User: The target is a DUF6876 domain-containing protein from Aetokthonos hydrillicola: MSGAQEKKLKGMKMKLSDKASNLLLELRNFTGSETLFYIPPFKTFNYTEGVRYLAQEAGAYWLIQLIAGFQKDKRLKAKWEILLDFQLWKLTVNEDKTAVLCCEDGNYNVILSHKIEYTNFPLSEIELFCENQVLLLPTEH

The starting binder is a nanobody: QVQLQESGGGLVQAGGSLRLSCAASGSIGSFYEMGWYRQAPGKQREFVAISTGKDSVEAGSVKGRFTISRDNAKNTVYLQMNSLEPEDTAVYYCNVKRRFREYWGQGTQVTVSA

Predicted starting complex, target first:
């Protein structure tokens, strides 16, 4: 790549770093999981190999812990029959490094929205599914 | 119920440019991901580029020459293809993902002559 092409690419990368771009690409390679993991102290909440990869590469075990803690939240428990089956969790990161973590059911209804004062999560957004207390990537579904 | 229509393919000389478009219709709600894949004769379909809302990534083999972009108001994804090479000759497929569903277009042919 010439120096001019490299400068043009760096200007275009003000949205994602090379590391973050590679993370986004690599997440697509997880299409299932042979192993489930849990995160203390949440013994009944598990996550897949793909979610572990995300947590490792993005420094995001805090996200798993936060979602696990919300499993006992009254707003989720109020609709537990449907939310045990399926929850959609979406993290959206703003340019000022604040973020919002949102839980929806399968019918586009917002169940809760939680503000995060600071995160260095490397992607602008990520969506995760939770099914029967297993957190997974959409591609692993 | 989602239908995809690709356009913008064709025949171009090496070094030339093309812009592919893929319009999604019948959709209610947002897509997790919109993107482009390609399949050359006798080869497996391969990843070209994806956009997940504000984030995007292009495959290493096309990085710097191809750029993905989206117009969410039109539910349309674009692939700007510059500095085309004969190796880019393939059928290009649009792909979109929403919740539990994945949708593919019928493909548009791109042919790059030496």
């Amino acid at each position: 790549m010439s120096g001019a092409q490299e400068k043009k690419l760096k200007g275009m990368k003000m949205k994602l770093s090379d590391k973050a771009s590679n993370l986004l690409l690599e997440l697509r390679n997880f299409t299932g999981s042979e192993t489930l993991f849990y995160i203390p102290p949440f013994k009944t909440f598990n996550y897949t190999e793909g979610v572990r990869y995300l947590a490792q590469e993005a420094g995001a075990y805090w996200l798993i812990q936060l979602i696990a803690g919300f499993q006992k939240d009254k707003r989720l428990k109020a609709k537990w029959e449907i939310l045990l089956d399926f929850q959609l969790w979406k993290l959206t990161v703003n340019e000022d490094k604040t973020a919002v973590l949102c839980c929806e059911d399968g019918n586009y209804n917002v169940i809760l929205s939680h503000k995060i004062e600071y995160t260095n999560f490397p992607l602008s957004e990520i969506e995760l599914f939770c099914e029967n207390q297993v957190l997974l990537l959409p591609t692993e579904h | 119920q989602v239908q995809l229509q690709e356009s913008g393919g064709g025949l171009v000389q090496a070094g030339g440019s093309l812009r592919l478009s893929c319009a999604a219709s019948g959709s209610i709600g947002s897509f997790y991901e919109m993107g482009w894949y390609r399949q050359a004769p006798g080869k497996q379909r391969e990843f070209v580029a994806i956009s997940t809302g504000k984030d995007s990534v292009e495959a290493g083999s096309v990085k710097g020459r191809f750029t993905i972009s989206r117009d969410n108001a039109k539910n349309t994804v674009y692939l700007q293809m510059n500095s085309l090479e004969p190796e880019d000759t393939a059928v290009y497929y649009c792909n979109v993902k929403r919740r539990f569903r994945e949708y593919w277009g019928q493909g548009t042919q791109v042919t790059v002559s030496a």

Where is the site?

Advisor: It spans a target helix bearing Ser21, Leu24, Leu25 and Arg28, plus strands and loops that mix acidic residues with hydrophobic ones such as Phe86, Leu88, Tyr108 and Phe129. Numbering is sequential along each chain, not by an antibody scheme. All structures and binding effects here are computed, not measured.

User: The starting design is our first parent, the best so far. Its Glu33 forms a salt bridge with target Arg28, Asp55 hydrogen-bonds to target Ser124, and Arg99 pairs with target Glu104. Verdict on E33W+D55Y+R99Y?

Advisor: Predicted to be detrimental, with no reliable pose. Aromatic rings cannot make those salt bridges, but the blame cannot be divided among the replacements.

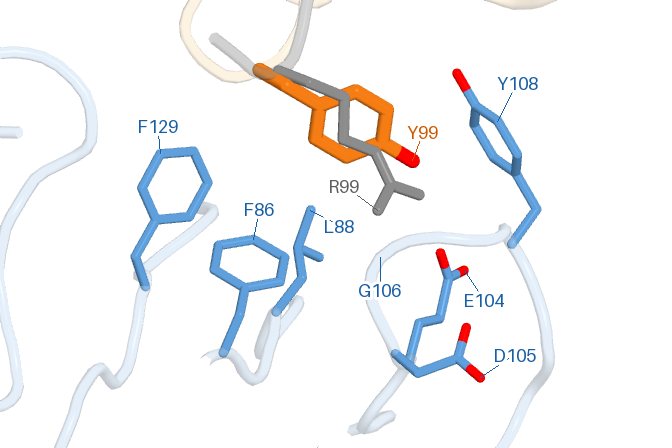
R99Y laid onto the parent's pose, with the old side chain gray, the new one orange, and target residues including Glu104 and Tyr108 blue. Each close-up shows one of several predicted models, with close polar atoms joined by dashes; the text counts only contacts that most of the models share.

User: Binder Ser56, in CDR2, grazes target Leu16 and Leu24. Does S56T gain or lose affinity compared with the parent?

Advisor: It is predicted to lose affinity, and its placement is uncertain. Serine's faint contacts do not explain why an added methyl group matters.

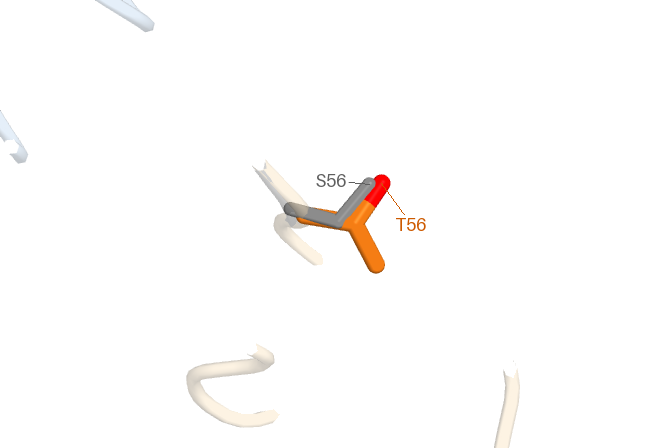
S56T, with no target residue near enough to draw.

User: Binder Glu33 pairs with target Arg28, Val57 rests on target Ser21 and Leu24, and Phe100 lies against target Phe86, Phe129 and His141. What's the binding verdict on E33W+V57Q+F100L?

Advisor: Unfavorable: weaker predicted binding, without a dependable pose. Losing the salt bridge or putting polar glutamine against the helix could contribute, though neither is tried alone.

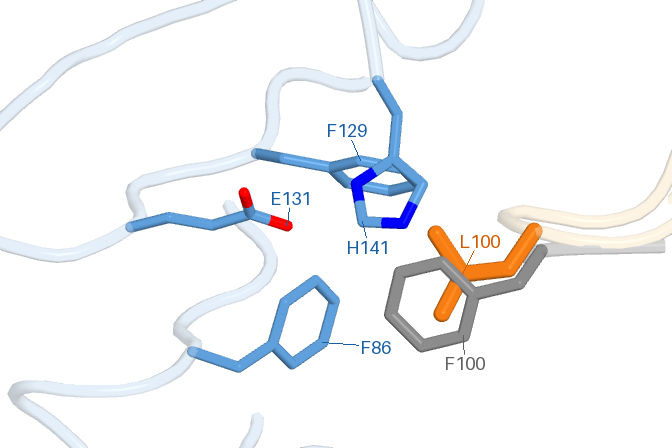
F100L laid onto the parent's pose, beside target Phe86, Phe129 and His141.

User: Binder Arg99, in CDR3, lies against target Leu88 and Tyr108 while pairing with Glu104. Would dropping R99K from the panel mean missing a better binder?

Advisor: No, drop it; predicted binding declines, and no trustworthy pose emerges. Lysine keeps the charge, so arginine's reach or its flat, hydrogen-bonding guanidinium group probably matters too.

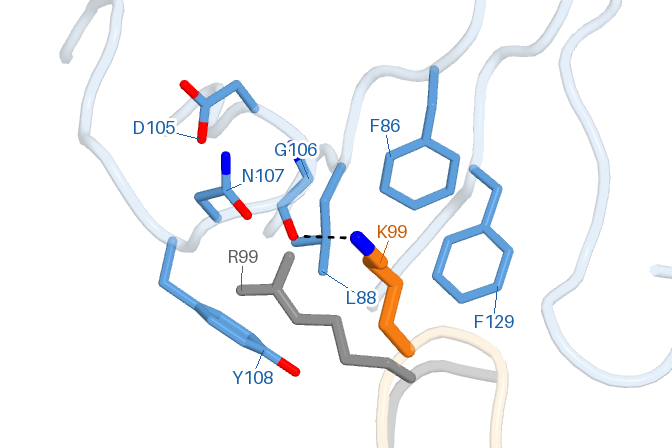
R99K near target Leu88, Asp105 and Tyr108.

User: Binder Asp55, in CDR2, touches target Leu16 and hydrogen-bonds to both the side chain and backbone of target Ser124. How would D55M change the interaction?

Advisor: It would be expected to weaken it. The pose is unresolved, but methionine is a poor hydrogen-bond acceptor and presumably gives up both bonds.

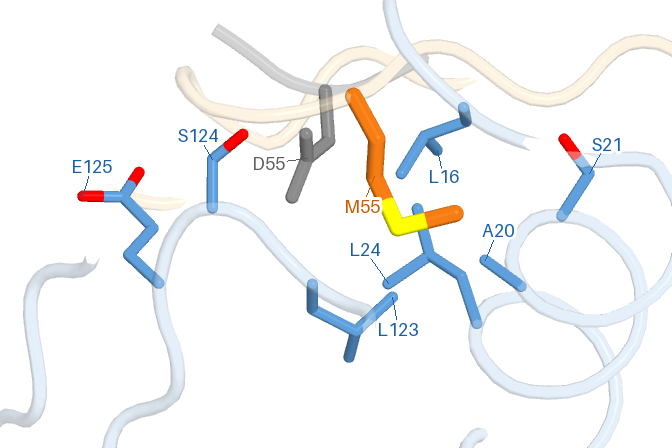
D55M laid onto the parent's pose, near target Leu16, Leu24 and Ser124.

User: Binder Tyr32 brushes target Glu127 and Phe129, while Asp55 holds target Ser124. Verdict on Y32F+D55E?

Advisor: Detrimental in the prediction, with no clear placement. Glutamate may carry the carboxylate too far for the original bonds, although the missing tyrosine hydroxyl could also matter.

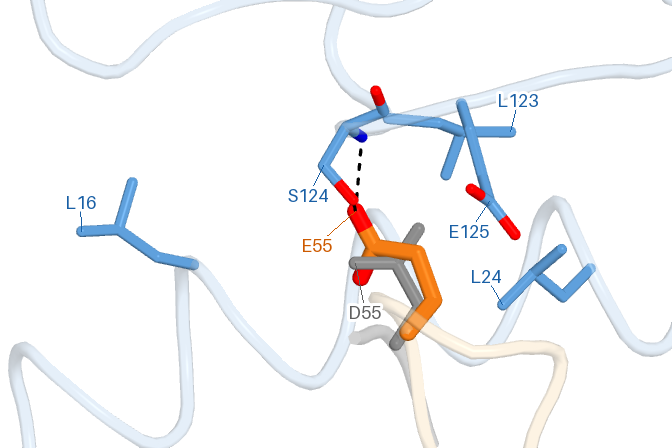
D55E near target Leu16, Ser124 and Glu125.

User: Back to binder Arg99, which contacts target Leu88, Tyr108 and Glu104. Explain whether R99F gains or loses affinity.

Advisor: It loses predicted affinity, and its contacts cannot be assigned. A ring might suit the hydrophobic neighbors, but it offers the glutamate no countercharge.

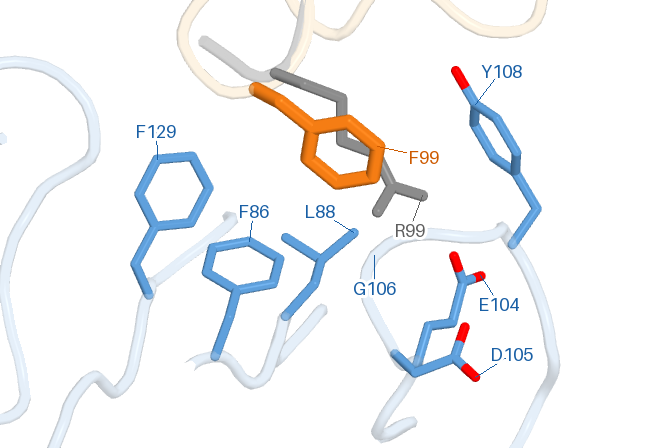
R99F among target Leu88, Glu104 and Tyr108.

User: D55N puts an amide where the binder's carboxylate bonds to target Ser124. What's the binding verdict?

Advisor: Unfavorable: weaker computed binding and an uncertain pose. Asparagine is nearly the same size, which suggests that aspartate's charge or its two acceptor oxygens are important.

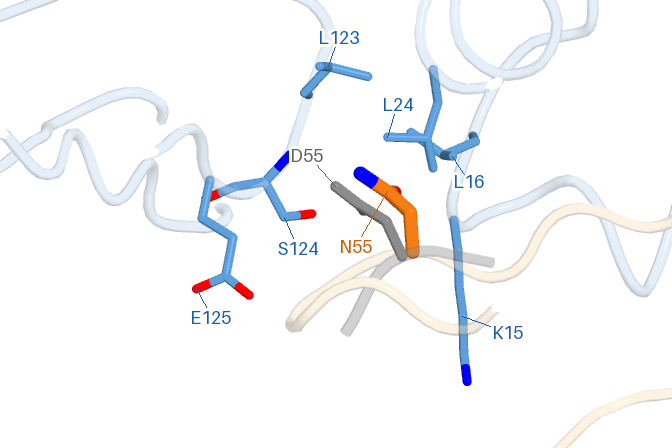
D55N laid onto the parent's pose, near target Lys15, Leu16 and Ser124.

User: Binder Ser56 only skims target Leu16 and Leu24, so I'm tempted to drop S56A. Would I miss a better binder?

Advisor: No, it is predicted to bind about the same. Alanine still grazes target Leu16, and the hydroxyl seems dispensable. The starting design remains the parent.

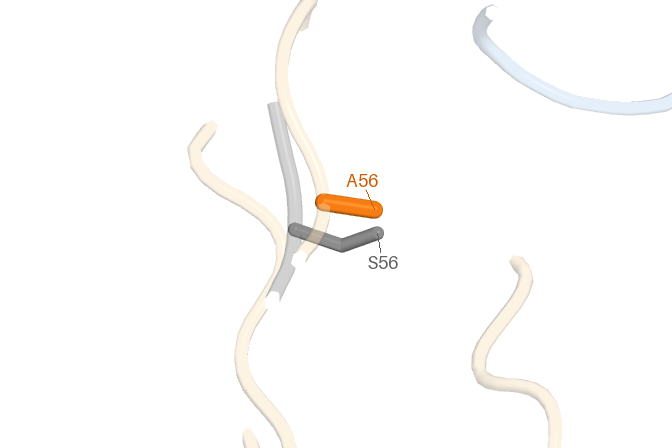
S56A, with no target residue within drawing range.

User: Binder Arg98, in CDR3, lightly touches target Tyr108. How would R98Q change the interaction?

Advisor: It would strengthen it, by prediction, and this design becomes the parent. Glutamine touches that tyrosine just as lightly, but the backbones of binder Lys54 and Asp55 gain hydrogen bonds to target Ser124. The benefit may be indirect, through a small change in how the nanobody sits.

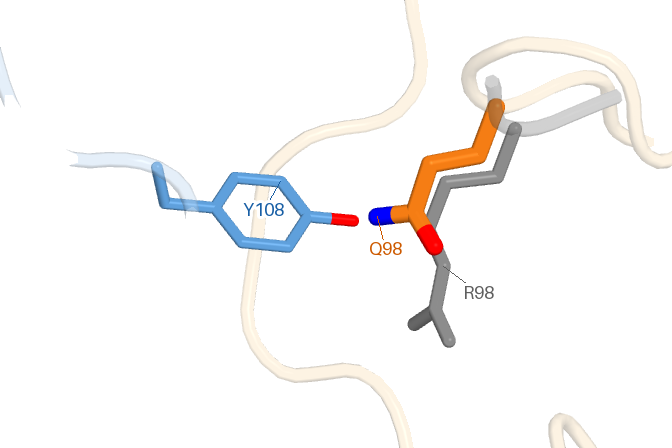
R98Q beside target Tyr108.

User: In this parent, Val57 of CDR2 sits against target Ser21 and Leu25. Verdict on V57A?

Advisor: Predicted to be beneficial, so it is carried forward. Alanine keeps the contact with target Leu25. Binder Thr52 gains a hydrogen bond to target Glu125 and binder Phe31 meets target Lys90, while binder Tyr32 loses packing and Lys54 loses its bond to target Ser124. A smaller side chain may let the loop settle differently against the helix.

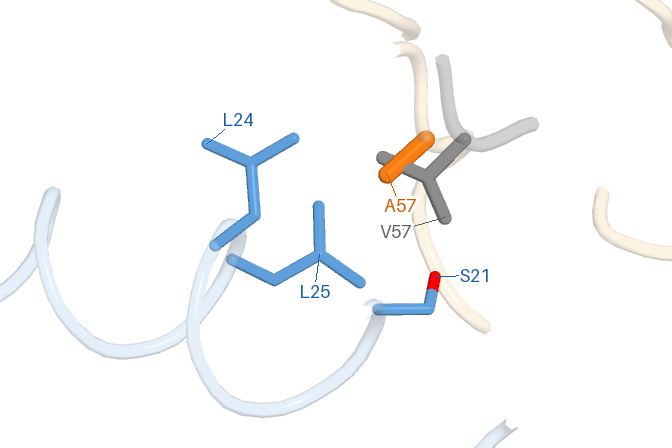
V57A facing target Ser21, Leu24 and Leu25.

User: Binder Phe31, in CDR1, now leans on target Lys90. Does F31W gain or lose affinity?

Advisor: Neither; predicted affinity is conserved, and the parent stays. Tryptophan keeps that contact and reaches target Glu125 and Glu127, but more ring surface against charged side chains apparently adds little.

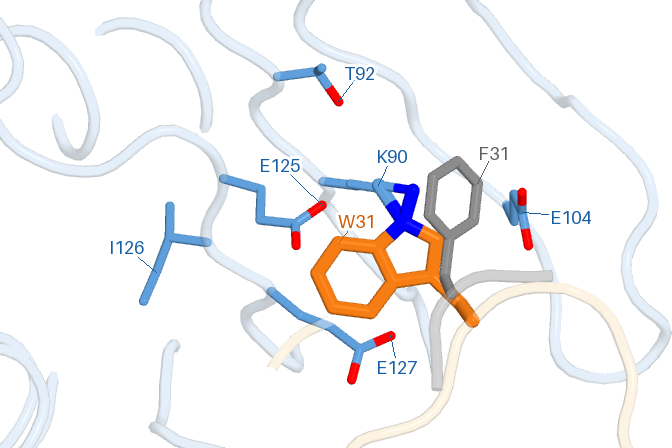
F31W near target Lys90, Glu125 and Glu127.

User: Binder Phe31, Asp55 and Ala57 contact target Lys90, Ser124 and Leu25, respectively. What's the binding verdict on F31Y+D55Y+A57M?

Advisor: Very unfavorable: far weaker predicted binding, with no credible pose. Removing aspartate's hydrogen bonds while enlarging two CDR2 side chains could disrupt the loop's fit, though the individual effects are unknown.

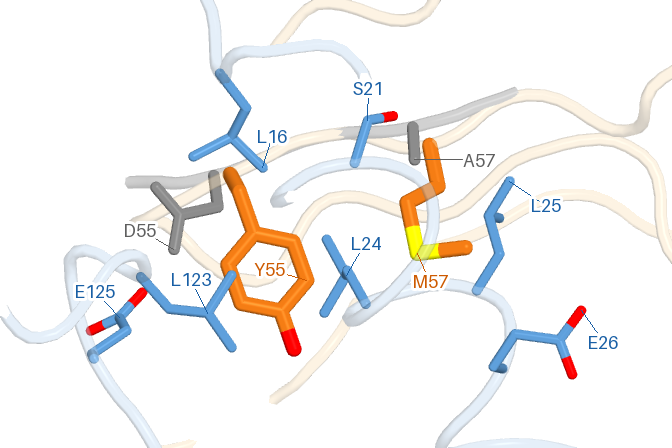
D55Y+A57M laid onto the parent's pose, near target Ser21, Leu24, Leu25 and Leu123.

User: Binder Phe31 rests on target Lys90, and binder Glu58 hardly reaches target Leu25. Would skipping F31A+E58D mean missing a better binder?

Advisor: No, skip it; modelled binding declines. Ala31 has no lasting target contact, and Asp58 stays marginal. New packing elsewhere, including binder Ser30 on target Tyr108, does not compensate. The lost ring is a plausible cause, but it is not isolated.

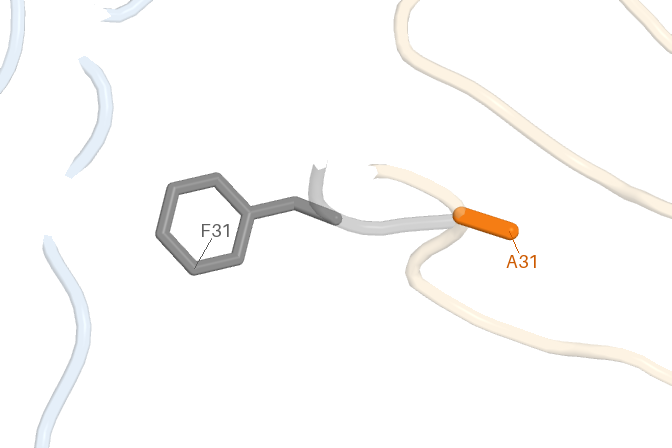
F31A with the parent laid onto the new pose and no target residue close enough to draw.

User: Besides contacting target Leu88, Tyr108 and Glu104, binder Arg99 now hydrogen-bonds to the backbone of target Asp105. How would R99V change the interaction?

Advisor: It is predicted to weaken it greatly. Valine lies against target Phe86 and Phe129 instead, and binder Phe100 loses its contact with the latter. Despite some new CDR2 contacts, hydrophobic packing seems a poor substitute for arginine's salt bridge and hydrogen bond.

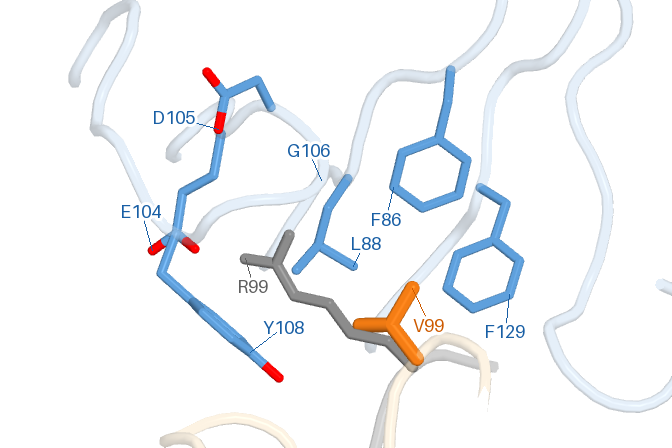
R99V among target Phe86, Glu104, Tyr108 and Phe129.

User: Binder Lys54 lies along target Ser124 and Glu125, Glu58 grazes target Leu25, and Phe100 meets target Phe86, Phe129 and His141. Verdict on K54R+E58Y+F100L?

Advisor: Beneficial in the prediction, giving a new parent. Arg54 forms a salt bridge with target Glu95 and hydrogen-bonds to the backbone of target Val93. Tyr58 only brushes the helix, and Leu100 keeps phenylalanine's partners. Binder Tyr32 gains packing, while binder Phe31 and Thr52 lose their holds on target Lys90 and Glu125. Arginine's new bonds offer a plausible explanation, but the credit belongs to the set.

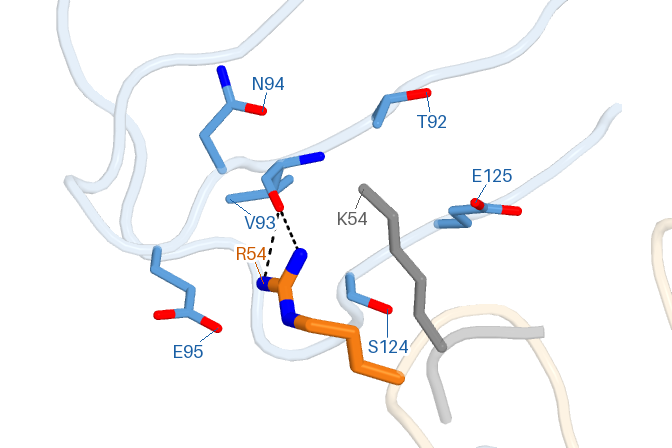
K54R near target Val93, Glu95 and Ser124.

User: Binder Thr52 now only skims target Leu24, Ser124 and Glu125, and Ser56 skims target Ser21 and Leu24. Explain whether T52V+S56T gains or loses affinity.

Advisor: It gains predicted affinity and becomes the parent. Val52 makes hydrophobic contact with target Leu24, the Thr56 backbone hydrogen-bonds to target Ser21, and binder Tyr32 bonds to the backbone of target Glu127. Since S56T alone sets the starting design back, either valine outweighs it or threonine suits the altered surroundings.

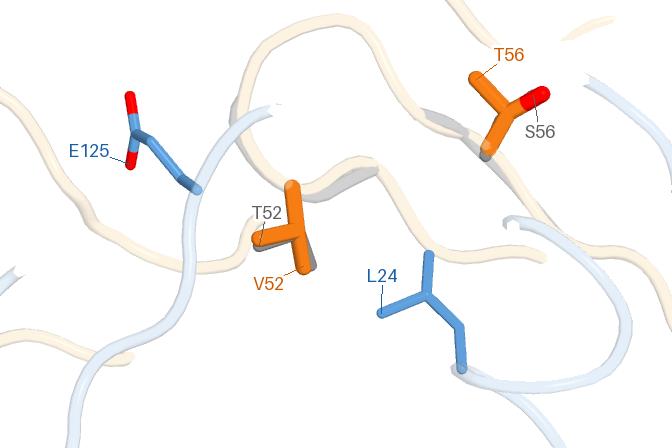
T52V+S56T with target Leu24 and Glu125.

User: Binder Tyr32 lies along target Glu125, Ile126 and Glu127, Val52 meets target Leu24, and Arg99 still engages target Leu88, Glu104, Asp105 and Tyr108. What's the binding verdict on Y32D+V52A+R99L?

Advisor: Strongly unfavorable: much weaker predicted binding. Asp32 puts a negative charge near target Glu127, Ala52 scarcely reaches its neighbors, and Leu99 keeps only target Tyr108. Repulsion, lost packing and lost polar bonds may all contribute.

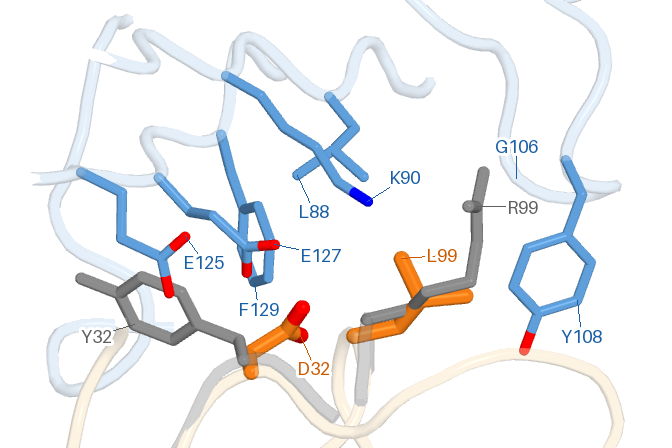
Y32D+R99L near target Leu88, Tyr108 and Glu127.

User: Which design is best overall?

Advisor: The one carrying T52V+K54R+S56T+V57A+E58Y+R98Q+F100L. It is predicted to bind far better than the start, and its interface is modelled with confidence: QVQLQESGGGLVQAGGSLRLSCAASGSIGSFYEMGWYRQAPGKQREFVAISVGRDTAYAGSVKGRFTISRDNAKNTVYLQMNSLEPEDTAVYYCNVKQRLREYWGQGTQVTVSA

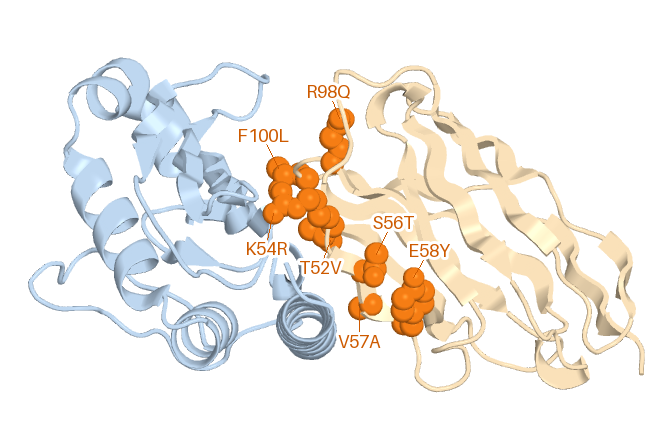
The whole final complex, with the target pale blue, the binder pale orange, and side chains that differ from the start as orange spheres.

User: What does this target want from a binder?

Advisor: The predictions most clearly favor keeping binder Asp55, bonded to target Ser124, and binder Arg99, which combines packing with a salt bridge to target Glu104. Even the close substitutes asparagine and lysine fare worse.

Against the target helix, they favor a small Ala57 and, as a pair, Val52 with Thr56. Binder Glu33, Tyr37 and Phe47 surround target Arg28, though none is changed alone. Neutral Gln98 is preferred to arginine and ends up hydrogen-bonded to target Tyr108. With support only from combined replacements, they also favor a long, positive Arg54 reaching target Glu95, a hydrophobic residue at 100 against the aromatic patch, and Tyr32 along the strand at target Glu127.

Avoid replacing binder Asp55 or Arg99. More tentatively, avoid an acid at binder position 32, tryptophan at 33, long side chains at 57, and removing the ring at 31.